# Shaping a minibinder against a MarR-type protein

Our starting design was a minibinder of 63 residues, with its first two helices laid against the target and its third reaching the edge of the interface. The target was an HTH marR-type domain-containing protein from Micromonosporaceae.

Target sequence: MSDDLLDDPRLTAVGLFFEVHTGLNARFAAQLCEHGLSPVEFEVLMRLARSPDRQLRMTDLASQTSLSTSGVTRVVDRMERDRYIARRACSSDRRSSYAVITQSGLTKLEQILPGHLALVEEWFTGRLPGDQLATVLDALRTIRDAVNPGATAGSSLGDSDRASHSRPRPEEQSDGAEPSGDAAERLVVEV

Starting binder: SDMDFDEFVKEAYRLFKQVAKKYAGDDEEEKRKLMVGFVKALEYFQDNGKEDEFLEILESLLQ

Every structure and binding change here was predicted by a computational model, not observed in an experiment.

On binder helix 1, F5, V9 and Y13 lay along the target's surface from A30 to E41, which includes a short loop at G36, L37 and S38. On binder helix 2, M35 covered target A26, A29 and A30, while Q46 and D47 reached the target helix bearing R74, R78 and D82. We will compare each mutant with the best design up to that point, called the reference. Substitutions always refer to the binder.

## Around the target's E41, R74 and R78

Let us begin with F5S. The phenylalanine had rested against target L37, E41, R78, M79 and D82, with a backbone hydrogen bond to D82. For this substitution, the predicted consequence was a large improvement in binding, and the mutant became the reference.

Serine kept the backbone bond and added a hydrogen bond to target E41, while binder E43 gained one to the backbone of target V40. A small hydroxyl group probably suited this charged corner better than an aromatic ring.

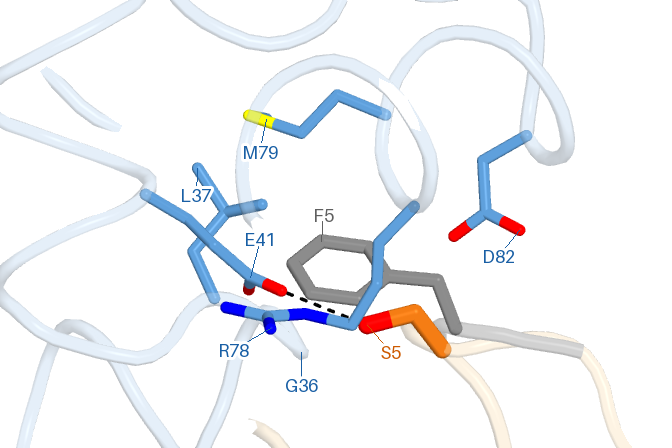
F5S is shown among target L37, E41, R78 and D82, with the old side chain gray, the new one orange and target residues blue. These views use one predicted model apiece and draw its polar contacts as dashes; the description keeps to bonds found in a majority of the models.

On helix 2, D47L replaced an aspartate that now formed a salt bridge with target R74. Next to the reference, this mutant was predicted to bind better, and it was carried forward.

Leucine reached target L67 and G71 and held R74 through a backbone hydrogen bond, although binder E43 let go of target V40. The new nonpolar contact may have outweighed the losses in this setting.

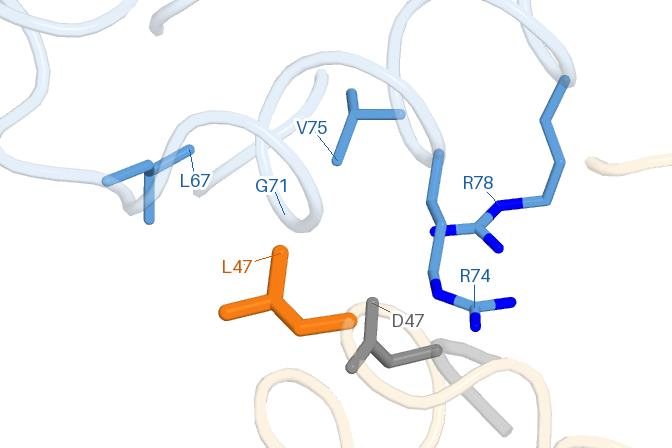
D47L is shown beside target L67, G71 and R74.

Now consider D6N together with V9N, on helix 1. D6 had a hydrogen bond to target Y84 and a salt bridge to target K108, and V9 nestled against target C33 and the G36 loop. Against the reference, the mutant lost heavily on predicted affinity.

N6 only grazed its neighbors, while N9 made hydrogen bonds to target E41 and the G36 backbone. Losing the salt bridge or burying a polar amide could each have been costly, and the pair does not tell us which mattered more.

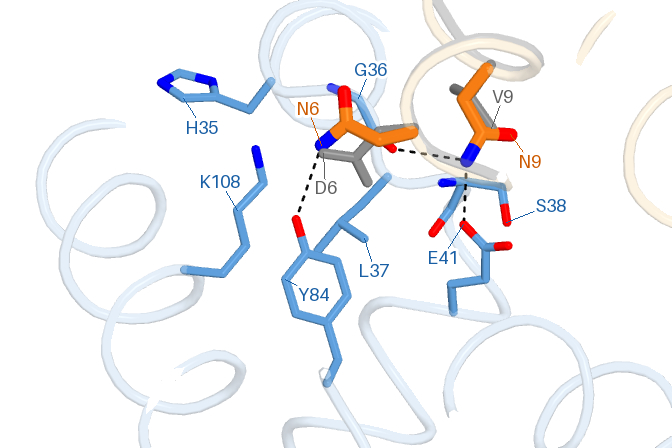
V9N and D6N are shown with target G36, E41, Y84 and K108.

E51Q takes us to helix 3, where the glutamate had formed a salt bridge with target R78. The computed consequence was that binding worsened sharply.

Glutamine still touched R78, but the salt bridge was gone, and binder Q46 lost its hold on the same arginine. Since glutamine and glutamate are similar in size, charge was probably what counted.

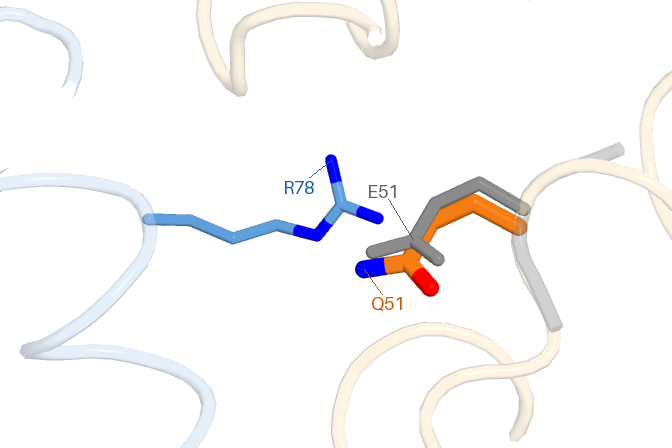
E51Q is shown next to target R78.

## The G36 loop and its surroundings

The next mutant combined D6E with R32L. D6 had engaged target G36, Y84 and K108, and R32 had leaned on target R27, positive charge against positive charge. Compared with the reference, it bound better in the model, and both substitutions were kept.

E6 preserved those partners and added a backbone hydrogen bond to target D82. L32 settled against target A26 and R27. Relief of repulsion and the longer reach of glutamate were both plausible contributors, though neither was tested alone.

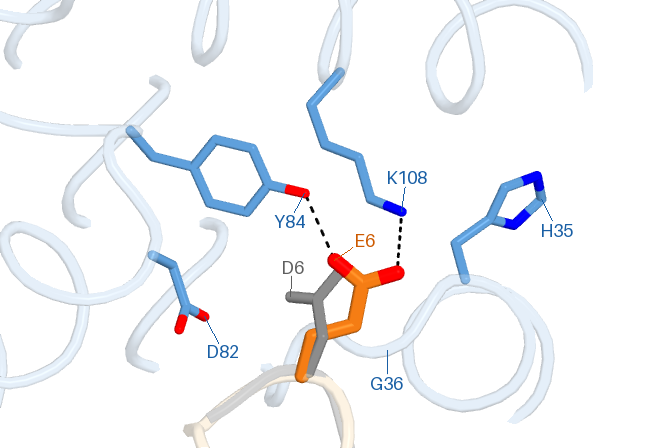
D6E is shown near target D82, Y84 and K108, with the old binder laid onto the new pose.

E6G then removed that glutamate's side chain, which had been touching target G36, Y84 and K108. Against the new reference, this mutant lost on predicted affinity.

Only the backbone bond to target D82 survived at this position. That suggested the side-chain contacts were useful, although glycine's tendency to loosen helices may also have played a part.

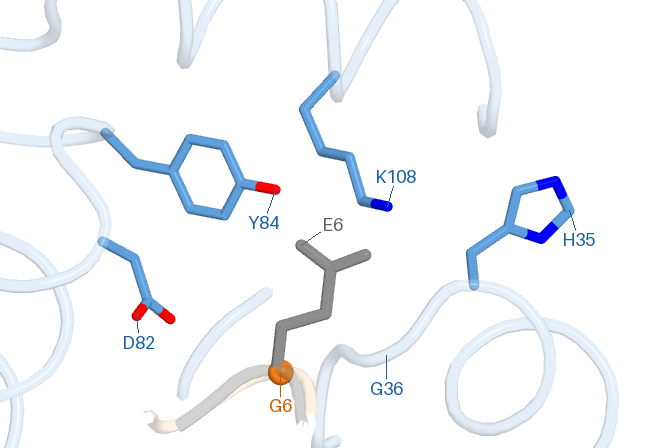
E6G is shown with target G36, D82, Y84 and K108.

Another mutant paired E6N, at the same site between target Y84 and K108, with K40R, where the lysine had no lasting target contact. Here the prediction was that binding worsened.

Like glycine, N6 kept only the backbone bond to target D82, and R40 merely brushed target T22. The resemblance to E6G pointed toward the missing glutamate, without clearing K40R.

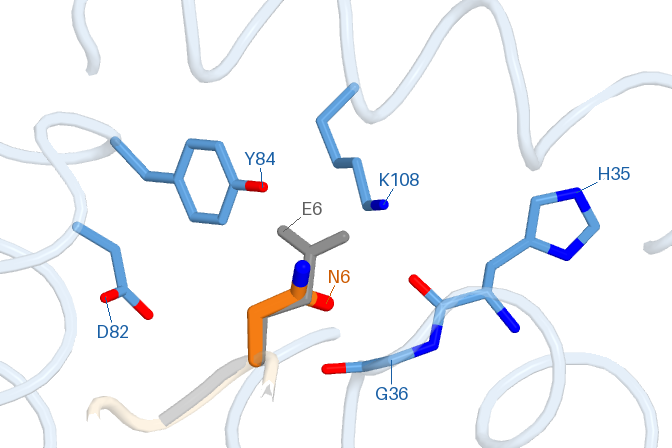
E6N is shown facing target D82, Y84 and K108.

Then came K10E with F38W. K10 had lain against target H35 and G36, and F38 had just skimmed target C33. Next to the reference, the mutant was expected to bind far worse.

W38 made fuller contact with C33, but E10 lost H35, and binder L32 lost target A26. The charge reversal may have been unfavorable, or the larger ring may have disturbed the fit of the helices.

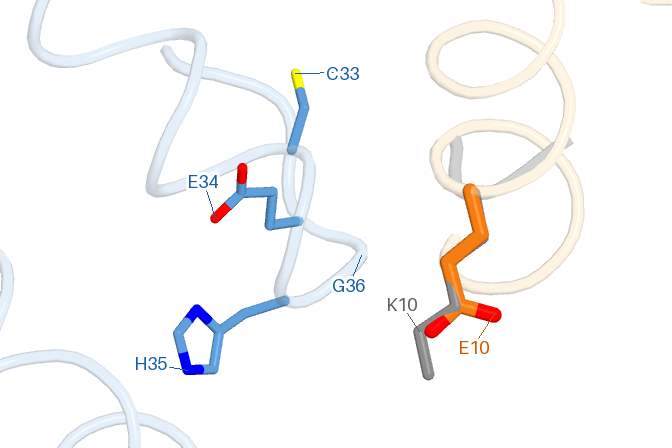
K10E is shown alongside target C33, E34, H35 and G36.

S5Y brought us back to the serine that hydrogen-bonded to target E41 and touched target R78. On modelled affinity, the mutant lost to the reference.

Tyrosine stayed against R78 but gave up both the E41 bond and the backbone bond to target D82. With phenylalanine and tyrosine each behind serine, the likely lesson was that this site preferred a small polar residue.

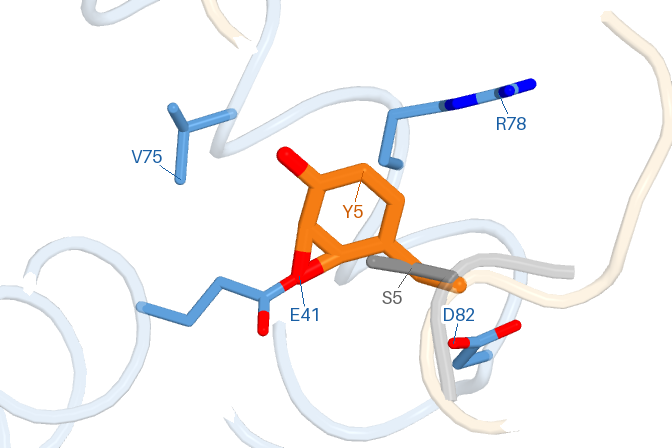
S5Y is shown among target E41, V75, R78 and D82.

## The end of helix 2 and the face of helix 1

E43Q and G49W changed two peripheral residues. E43 had only glancing contact with target V40, as did G49, in the loop after helix 2, with target R74. Their joint consequence was a steep fall in predicted binding.

Q43 had no steady partner, W49 scarcely reached target R78, and binder V9 lost target S38. These small changes did not explain so large a drop. Perhaps the loop needed a backbone shape that glycine adopts easily.

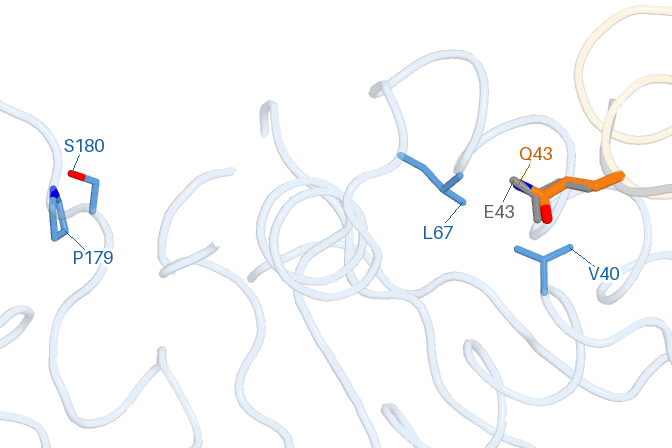
E43Q is shown with target V40 and L67.

G49W also appeared alongside K10I, which replaced the lysine lying against target H35 and G36. Set beside the reference, this mutant bound far worse in the prediction.

The binder shifted on the target. I10 kept only G36, W49 found no stable contact, and binder L47 left target L67 and G71. Suspicion fell on the shared G49W, but it was never tested alone, and losing K10 could also have mattered.

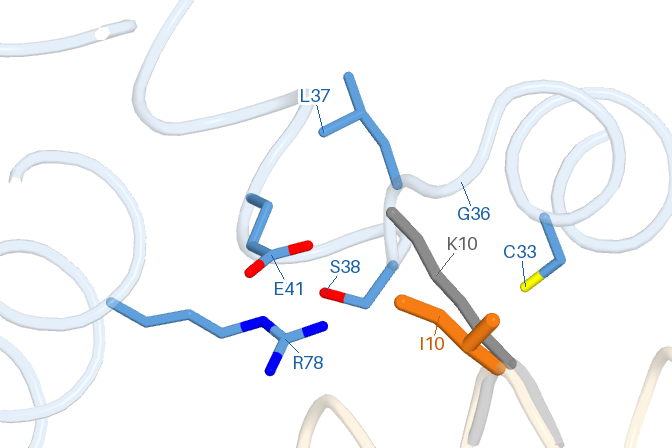
K10I is shown near target C33, G36 and L37, with the old binder superimposed on the new pose.

Next, E6R and K10N altered the glutamate paired with target K108 and the lysine beside target H35. Against the reference, the mutant lost by a wide margin on computed affinity.

R6 formed a salt bridge with target D82, but gave up the bridge to K108 and the hydrogen bond to target Y84. N10 hardly met the target. The new charge pair apparently could not repay what was lost across the two positions.

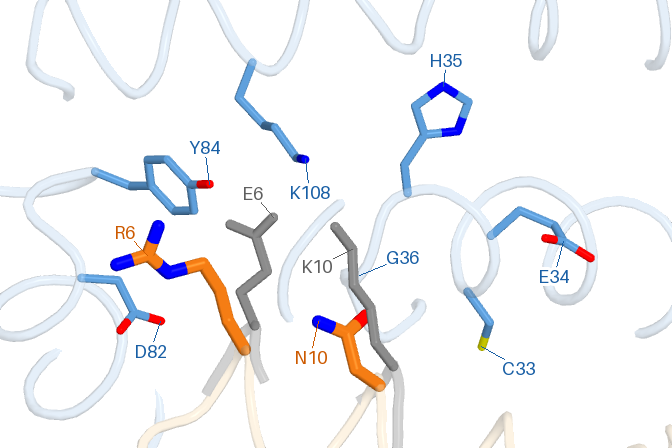
E6R and K10N are shown with target H35, G36, D82, Y84 and K108.

K17N was tried with Q46N. K17, initially paired with target E34, had no steady contact in this reference, whereas Q46 hydrogen-bonded to target S38 and E41 and had a backbone bond to target R78. With these substitutions, predicted binding worsened greatly.

N17 stayed clear of the target, and N46 made only faint contacts. Asparagine is one methylene shorter than glutamine, so lost reach at position 46 was the likelier cause, though K17N may have contributed.

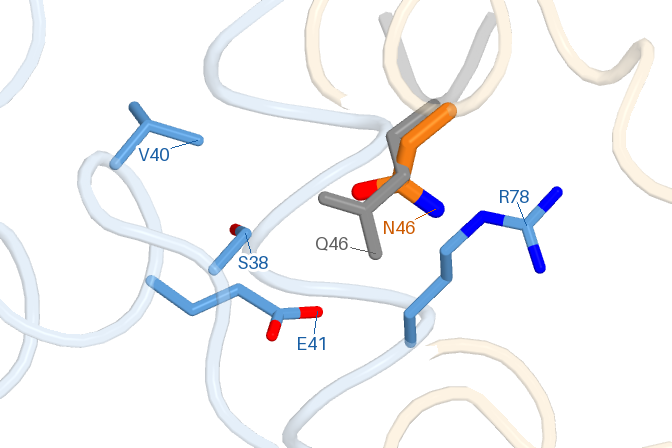
Q46N is shown beside target S38, E41 and R78.

## Along helix 2 and at the amino terminus

Now take D4S with L47D, which restored the original aspartate at position 47. D4 had sat against the like-charged target D82, and L47 against target L67 and G71. Next to the reference, this mutant was predicted to bind better, and it took over that role.

S4 touched D82 only lightly, D47 regained its salt bridge with target R74, and binder V39 and E43 recovered their contacts with target P39 and V40. Remember that leucine had earlier beaten aspartate on its own. Removing the repulsion at position 4 may therefore have supplied the gain, or the preference at 47 may have changed with the surrounding sequence.

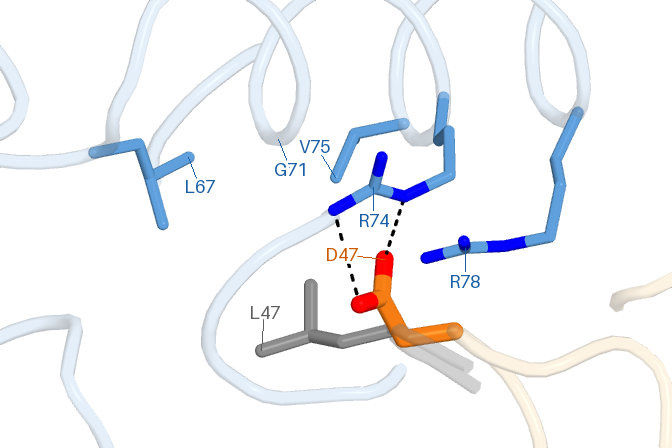
L47D is shown near target L67, G71 and R74.

K33G removed a helix 2 lysine that had no regular partner on the target. Against the reference, the mutant roughly tied on predicted affinity and was not adopted.

Glycine made no steady contact either, though binder Q46 gained a hydrogen bond to target R78. The lysine seemed to contribute little to binding.

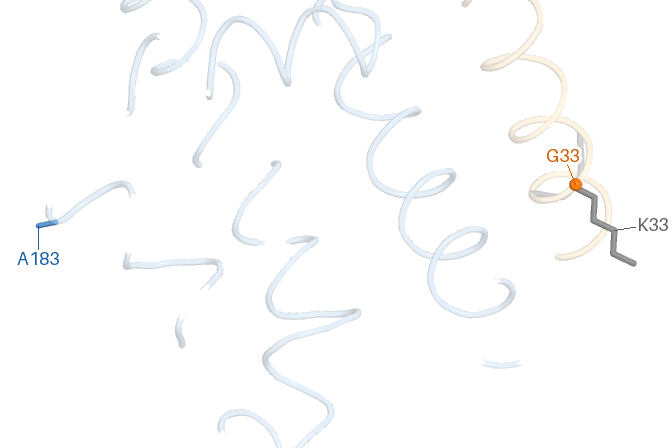
K33G is shown with target A183.

Q46W replaced the glutamine that, in this reference, hydrogen-bonded to target E41 and leaned on target R78. The modelled consequence was much weaker binding.

Tryptophan contacted target E41, V75 and R78, but the E41 hydrogen bond vanished, the binder moved, and its contacts with target P39 and V40 were lost. The ring was probably too bulky to fit without displacing helix 2.

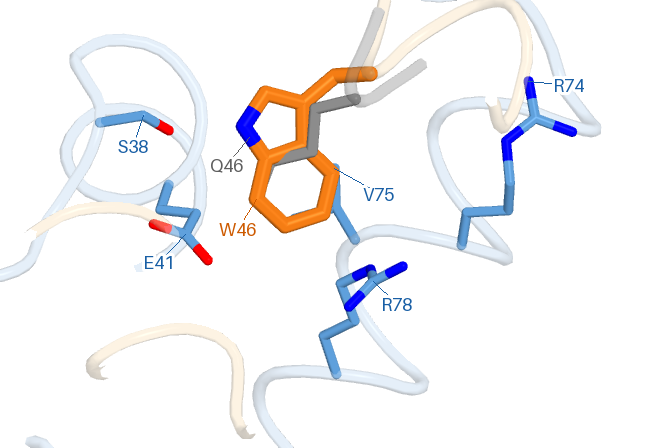
Q46W is shown among target E41, R74, V75 and R78, with the old binder overlaid on the new pose.

## What this target wants from a binder

The best design overall was the mutant made by D4S and L47D. It differed from the start by D4S, F5S, D6E and R32L, was predicted to bind far better, and had a confidently modelled interface.

Final binder: SDMSSEEFVKEAYRLFKQVAKKYAGDDEEEKLKLMVGFVKALEYFQDNGKEDEFLEILESLLQ

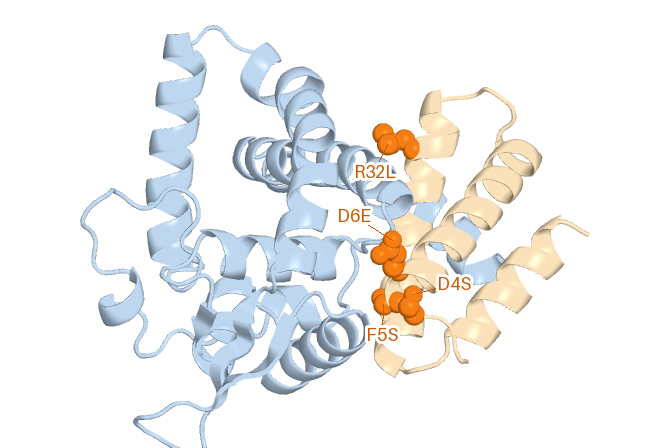
The whole final complex is shown with the target pale blue, the binder pale orange and the side chains that differ from the start as orange spheres.

So what should we take away? The predictions favored polar side chains of suitable length around target E41, with a small serine at binder position 5 and glutamine at 46. Aromatic rings fared worse at both. They also favored an acid at position 6, reaching target Y84 and K108. Binder V9, Y13, M35, V36, V39 and L42 supplied the nonpolar contact, though most were never varied.

The favored design avoided like charges at binder positions 4 and 32, opposite target D82 and R27, with the caveat that each change came in a pair. Position 47 could use either leucine or aspartate. The predictions also supported keeping binder E51 acidic, although its salt bridge was not among the final contacts, and, less certainly, keeping V9, K10 and G49. Above all, they discouraged trading an established hydrogen bond to target E41 for extra bulk.